# Mutations in a nanobody designed against GX230_02660

The target was the probable transcriptional regulatory protein GX230_02660, from bacteria.

Target sequence: MSGHSKWATIKHKKGAADAKRGKVFSKLAKEITVIAKAGGGDPGNNPALRTILAKAKSVNMPNDNIDRAIKKGTGELAADILEEITYECYGAGGVGLVVKVLTDNKNRAAAEVRNVFKKNNTEFATLGSVSRNFERKGTIMIAAEDATEDQLMEVVLNAGADDMESEEGGFTVTCAPSAFAGVCEALEQAGIAFDQENSVVGLTPTAFTAVNDVAVAKSVNKFIAALEELDDVQDVFTNMDMADDIAEAALED

Starting nanobody (VHH) sequence: QVQLQESGGGLVQAGGSLRLSCATSTHTLSNYIMAWFRQAPGKEREFVAVLFTGNGRTDYANSVKNRFTISRDNAKNTVYLQMNSLKPEDTAVYYCAAKVIVFFYSGPDDYDNWGQGTQVTVSS

All structures and changes in binding described here were predicted by computation, and none was measured.

## Trial 1: T53R

The first mutation put arginine in place of T53 in the nanobody's CDR2 (numbering is sequential along each chain). The threonine had only grazed A38, in a helix of the target.

The variant was far inferior to the starting design by the score, and the start remained the baseline. No reliable pose emerged, so the arginine's contacts were unknown. A long, charged side chain may have been hard to accommodate so close to the helix.

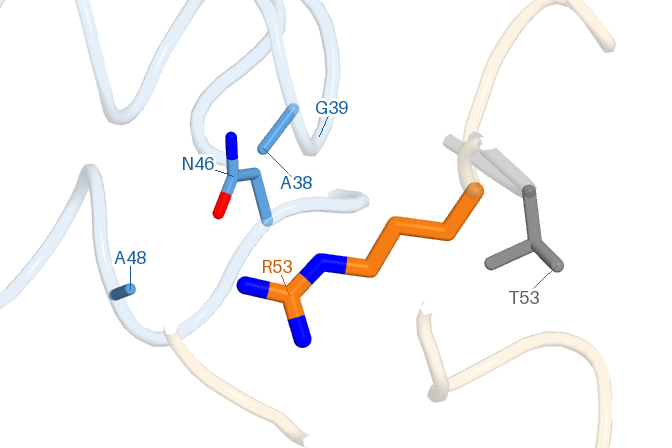
T53R laid onto the earlier design's pose near target A38, G39, N46 and A48, with the old side chain in gray, the new one in orange and target residues in blue. These views use one predicted model apiece and draw its polar contacts as dashes; a bond that most other predictions lack is treated as absent in the text.

## Trial 2: S106N

In CDR3, S106 was changed to asparagine. The serine had made light contact with E84, K100 and R136 on the target's strands.

The modelled interface was about as good as before, and the mutation was not kept. N106 only brushed target R136, while binder I101 lost its packing against target G39. Neither small polar residue engaged the target closely in this design, which probably explained the tolerance.

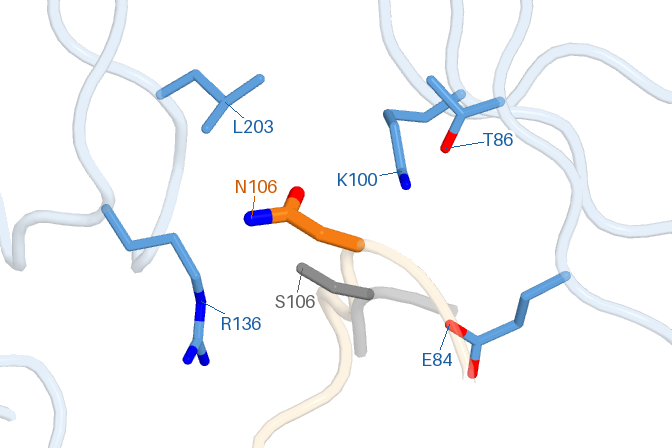
S106N with target E84, T86, K100, R136 and L203.

## Trial 3: N55W

Tryptophan replaced N55 in CDR2, where the asparagine had formed a hydrogen bond to the backbone of target K37.

This design was a far better predicted binder and became the baseline. W55 still hydrogen-bonded to that backbone, and it also packed against target K37, G39, G40 and T74, around the end of the helix. Glycines leave the main chain exposed, offering a surface on which a flat ring can lie. The gain likely came from covering that surface without giving up the polar contact.

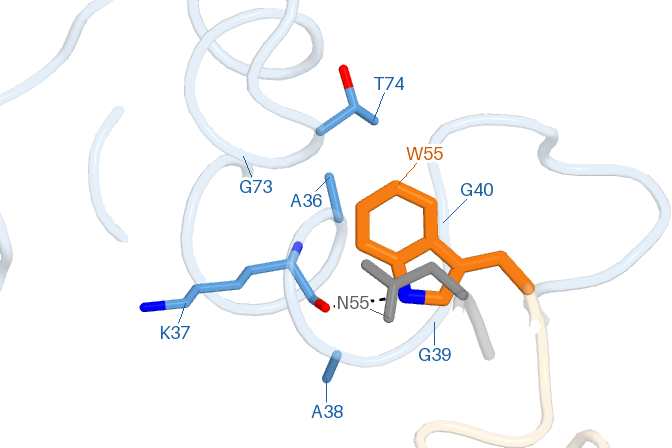
N55W with target residues A36 to G40, G73 and T74.

## Trial 4: F104Y

With W55 in place, F104 in CDR3 was changed to tyrosine, adding a hydroxyl to the ring. The phenylalanine had rested against R136, V201 and L203 on the target's strands.

The two designs were roughly level by the score, so F104 stayed. Y104 retained the packing on target R136 and L203 but not on V201, and binder V100 lost its packing on target P177. The site appeared to accept either ring, with no evident use for the hydroxyl.

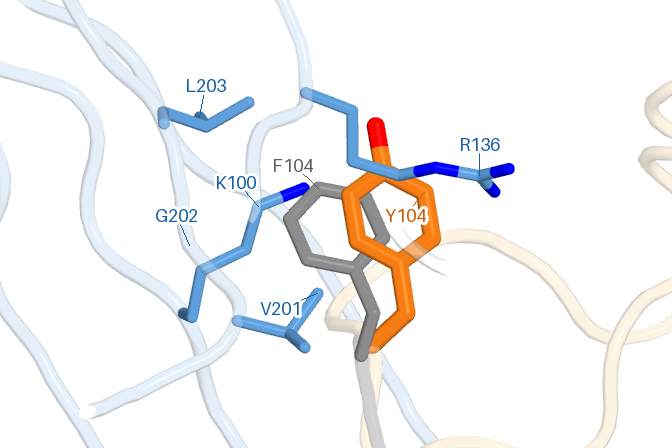
F104Y beside target K100, R136, V201, G202 and L203.

## Trial 5: V102G

This mutation removed the side chain of V102, a CDR3 residue that had packed against target V201.

The modelled interface deteriorated sharply, and the valine was retained. The variant could not be placed on the target with confidence. Glycine both removes a hydrophobic contact and frees a backbone that a branched valine restrains, and either effect could have unsettled CDR3.

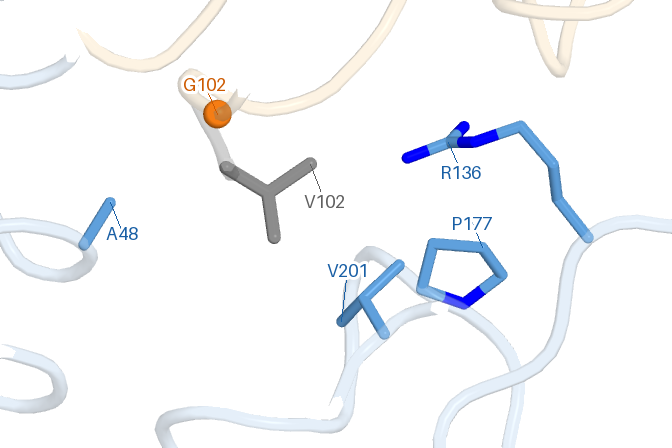
V102G with target A48, R136, P177 and V201.

## Trial 6: R57S

R57 in CDR2 was shortened to serine. The arginine had lain against target K37, which brought two positive charges close together.

The result was a poorer predicted binder, and the baseline stood. S57 had no consistent contact with the target, although a salt bridge appeared elsewhere between binder D110 and target R136. The packing of the arginine's long side chain may have been worth more than relief from charge repulsion, even with the new salt bridge added.

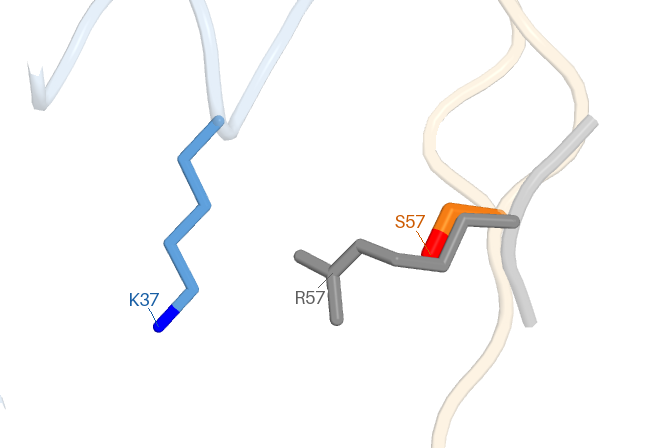
R57S next to target K37.

## Trial 7: F104N

Binder F104, whose ring packed against target R136, V201 and L203, was replaced by the smaller, polar asparagine.

By the score this variant was far inferior, and it was set aside. Its pose was too uncertain for contacts to be assigned. One possibility was that the amide, which needs hydrogen-bond partners when shielded from water, was badly suited to the nonpolar surface of target V201 and L203.

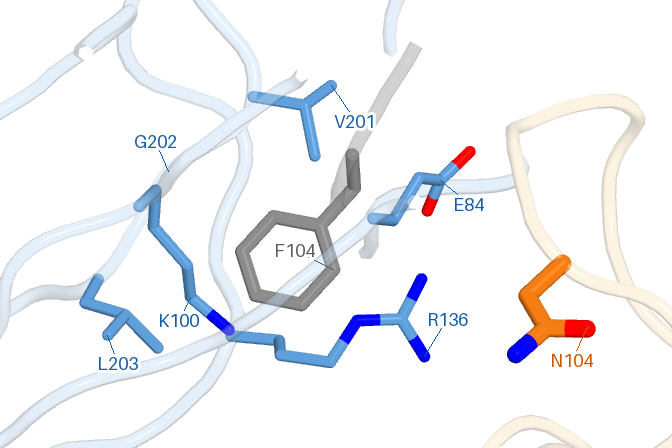
F104N laid onto the earlier design's pose, with target E84, K100, R136, V201, G202 and L203.

## Trial 8: F52Y

In CDR2, F52 became tyrosine. Its ring had packed against the small side chain of target A38.

Predicted binding was essentially unchanged, and the baseline kept phenylalanine. Y52 packed against the same alanine. The shared ring seemed to supply the contact, with the hydroxyl bringing no clear benefit or cost.

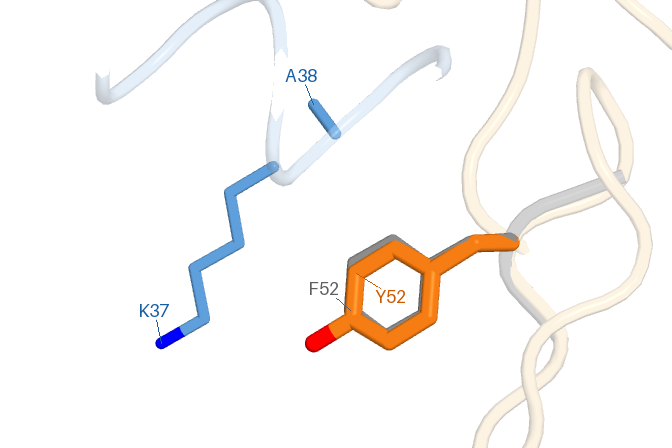
F52Y beside target K37 and A38.

## Trial 9: I101S

Serine was substituted for I101 in CDR3, another residue that sat against target A38.

The variant was a much poorer predicted binder and was not carried forward. It yielded no dependable binding pose. The isoleucine probably formed part of a hydrophobic cover over target A38 that a short, polar side chain could not maintain.

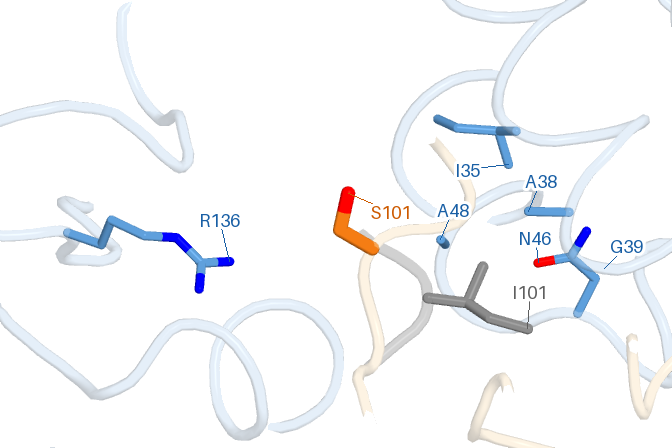
I101S laid onto the earlier design's pose, with target I35, A38, G39, N46, A48 and R136.

## Trial 10: I33T

I33, which packed against target A38 from CDR1, was changed to threonine, a residue that is similarly branched but smaller and more polar.

The modelled interface deteriorated greatly, so I33 stayed. T33 only just reached the alanine, and binder V100 no longer packed against target P177. As with I101S, the result suggested that the binder needed nonpolar bulk around target A38. The isoleucine may also have helped to position CDR3.

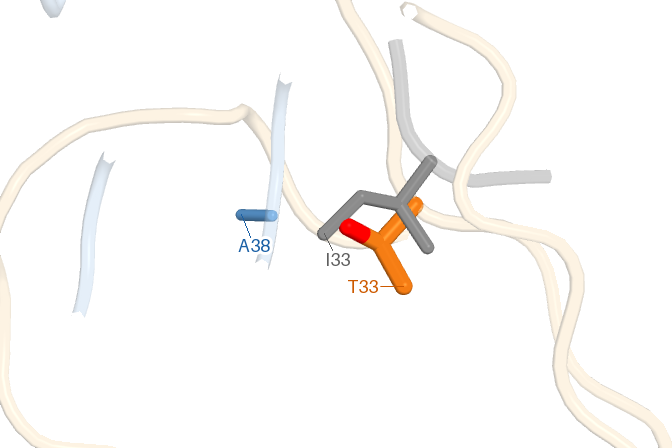
I33T next to target A38.

## Trial 11: F104G

F104 in CDR3 was replaced by glycine, removing the ring that had lain against target R136, V201 and L203.

The variant was superior by the score and became the baseline, now carrying N55W and F104G. The backbone of G104 formed a hydrogen bond to target K100. Its neighbour in the binder, F103, left target E31 and gained packing against target T51, K55 and V200.

Glycine's small size and flexibility probably let the loop settle differently and seat F103 more favorably. That reading also fitted the other variants at position 104: tyrosine preserved much of the ring's packing, whereas asparagine gave up the ring without offering the same room or backbone freedom.

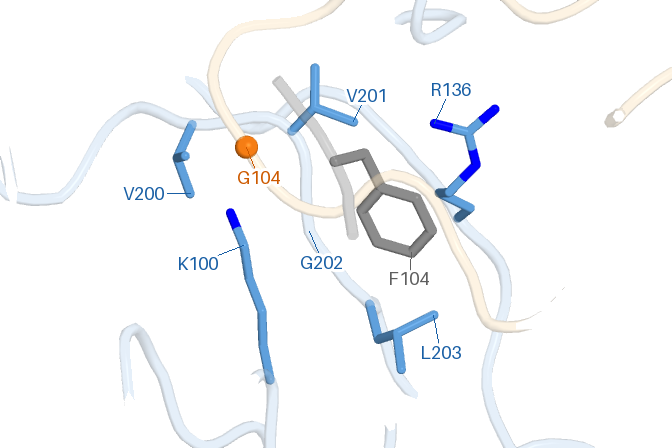
F104G with target K100, R136 and V200 to L203.

## Trial 12: G54T

G54, next to W55 in CDR2, was changed to threonine. The glycine had made only glancing contact with target G39 and N45.

This was a far poorer predicted binder than the baseline, and G54 was kept. T54 packed against both target residues, so the contacts did not explain the loss. The CDR2 turn may have required a backbone shape that glycine adopts easily and threonine resists.

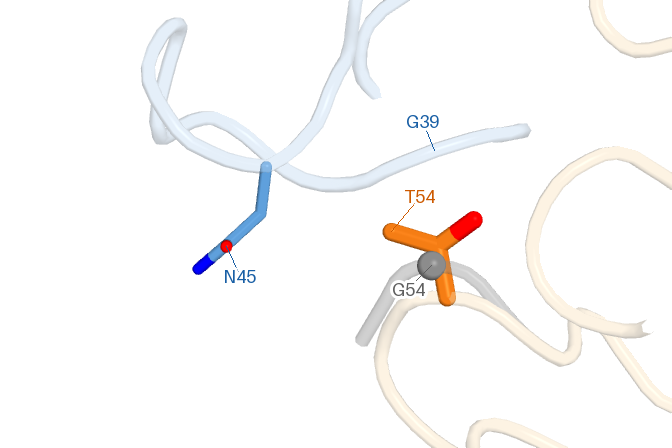
G54T with target G39 and N45.

## Trial 13: Y32R

Arginine replaced Y32 in CDR1. The tyrosine had lightly touched S178, in a helix of the target.

The modelled interface deteriorated severely, and the mutation was dropped. R32 had similarly faint contact with target S178, but binder S106 lost a hydrogen bond to target E84, and binder P108 lost its packing on target L127. Both losses lay in CDR3, suggesting that the tyrosine helped to support that loop or orient the binder.

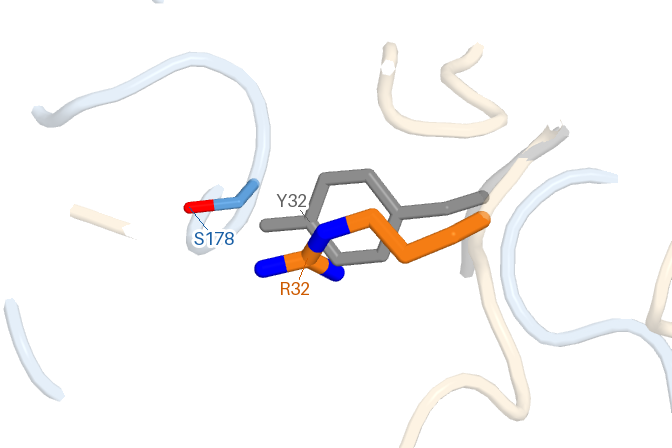
Y32R near target S178.

## Trial 14: R57S

The CDR2 mutation R57S was tried again, now on the baseline containing G104. Here the arginine only skimmed target K37.

The variant was far inferior by the score, a larger setback than in trial 6, and R57 remained. Serine again found no stable target contact. In CDR3, F103 returned to target E31, losing its packing on target K55 and its main-chain hydrogen bond with target V201. The bond from the G104 backbone to target K100 also disappeared. R57 may therefore have stabilized the binding arrangement indirectly, since its own slight contact hardly accounted for so large an effect.

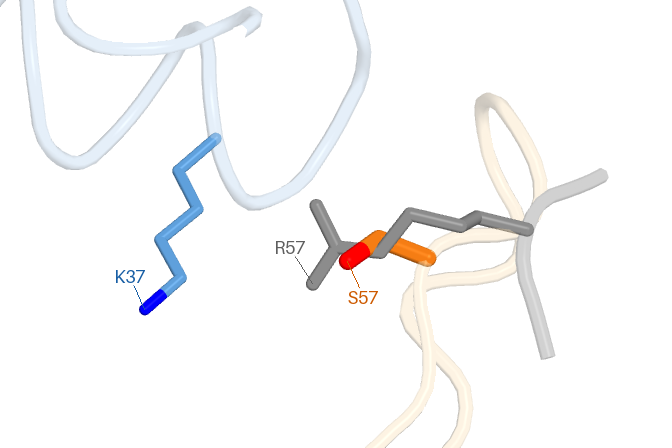
R57S beside target K37.

## Trial 15: S30Y

S30 in CDR1, which had been in marginal contact with the target loop residue N45, was enlarged to tyrosine.

The design was neither a better nor a poorer predicted binder to any clear degree, and the baseline was unchanged. Y30 packed against target P47. Aromatic rings often pair well with proline, but this contact may have been too peripheral to matter.

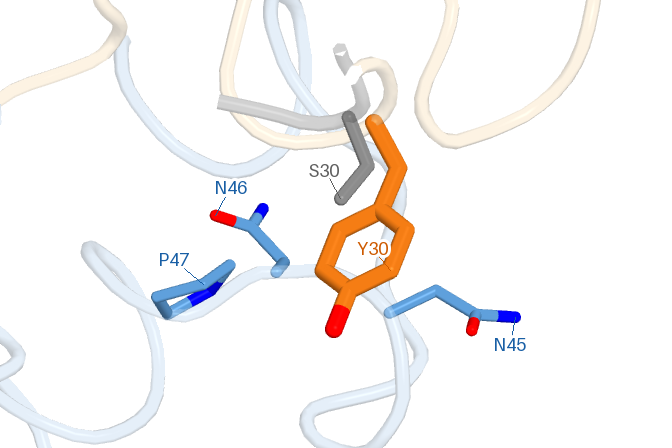
S30Y with target N45, N46 and P47.

## The final design: N55W and F104G

The best design carried N55W and F104G. It was a far better predicted binder than the start, and its interface was modelled with moderate confidence.

Final sequence: QVQLQESGGGLVQAGGSLRLSCATSTHTLSNYIMAWFRQAPGKEREFVAVLFTGWGRTDYANSVKNRFTISRDNAKNTVYLQMNSLKPEDTAVYYCAAKVIVFGYSGPDDYDNWGQGTQVTVSS

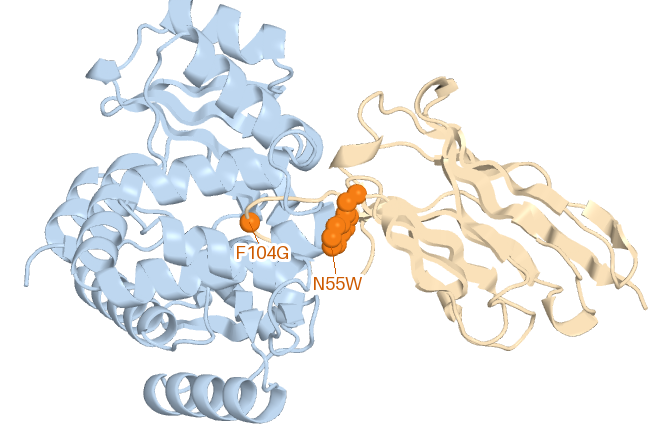
The whole final complex, with the target in pale blue, the binder in pale orange and the N55W and F104G changes as orange spheres.

## What the predictions favored against this target

Around target K37 to G40, the predictions favored hydrophobic and aromatic side chains. Binder I33, F52 and I101 packed against target A38. Making either isoleucine smaller and polar was very costly, while position 52 accepted phenylalanine or tyrosine. Tryptophan at 55 gave the largest predicted gain, combining broad packing with a hydrogen bond to the target backbone.

Along the target's strands, they favored a CDR3 with valine at 102 against target P177 and V201, and glycine at 104 bonding to target K100 through its backbone. An aromatic ring at 104 was workable, but asparagine was strongly disfavored. Between those positions, F103 packed against target I35, T51, I52, K55 and V200. Binder Y105 lay against target K100, R136, L203 and F237, and binder D112 formed a salt bridge with target R136. F103, Y105 and D112 were never mutated, so their importance rested on modelled contacts alone.

The predictions also favored keeping binder Y32, T53, G54 and R57, despite their modest contact with the target. The substitutions to avoid there were arginine at 32 or 53, threonine at 54 and serine at 57. Positions 30 and 106 each tolerated the one mutation tried, although 106 was tested only in the starting design, before it hydrogen-bonded to target E84. Extra contact alone did not ensure a better predicted binder, and the value of glycine depended on its position: it was favored at 104 and strongly disfavored at 102.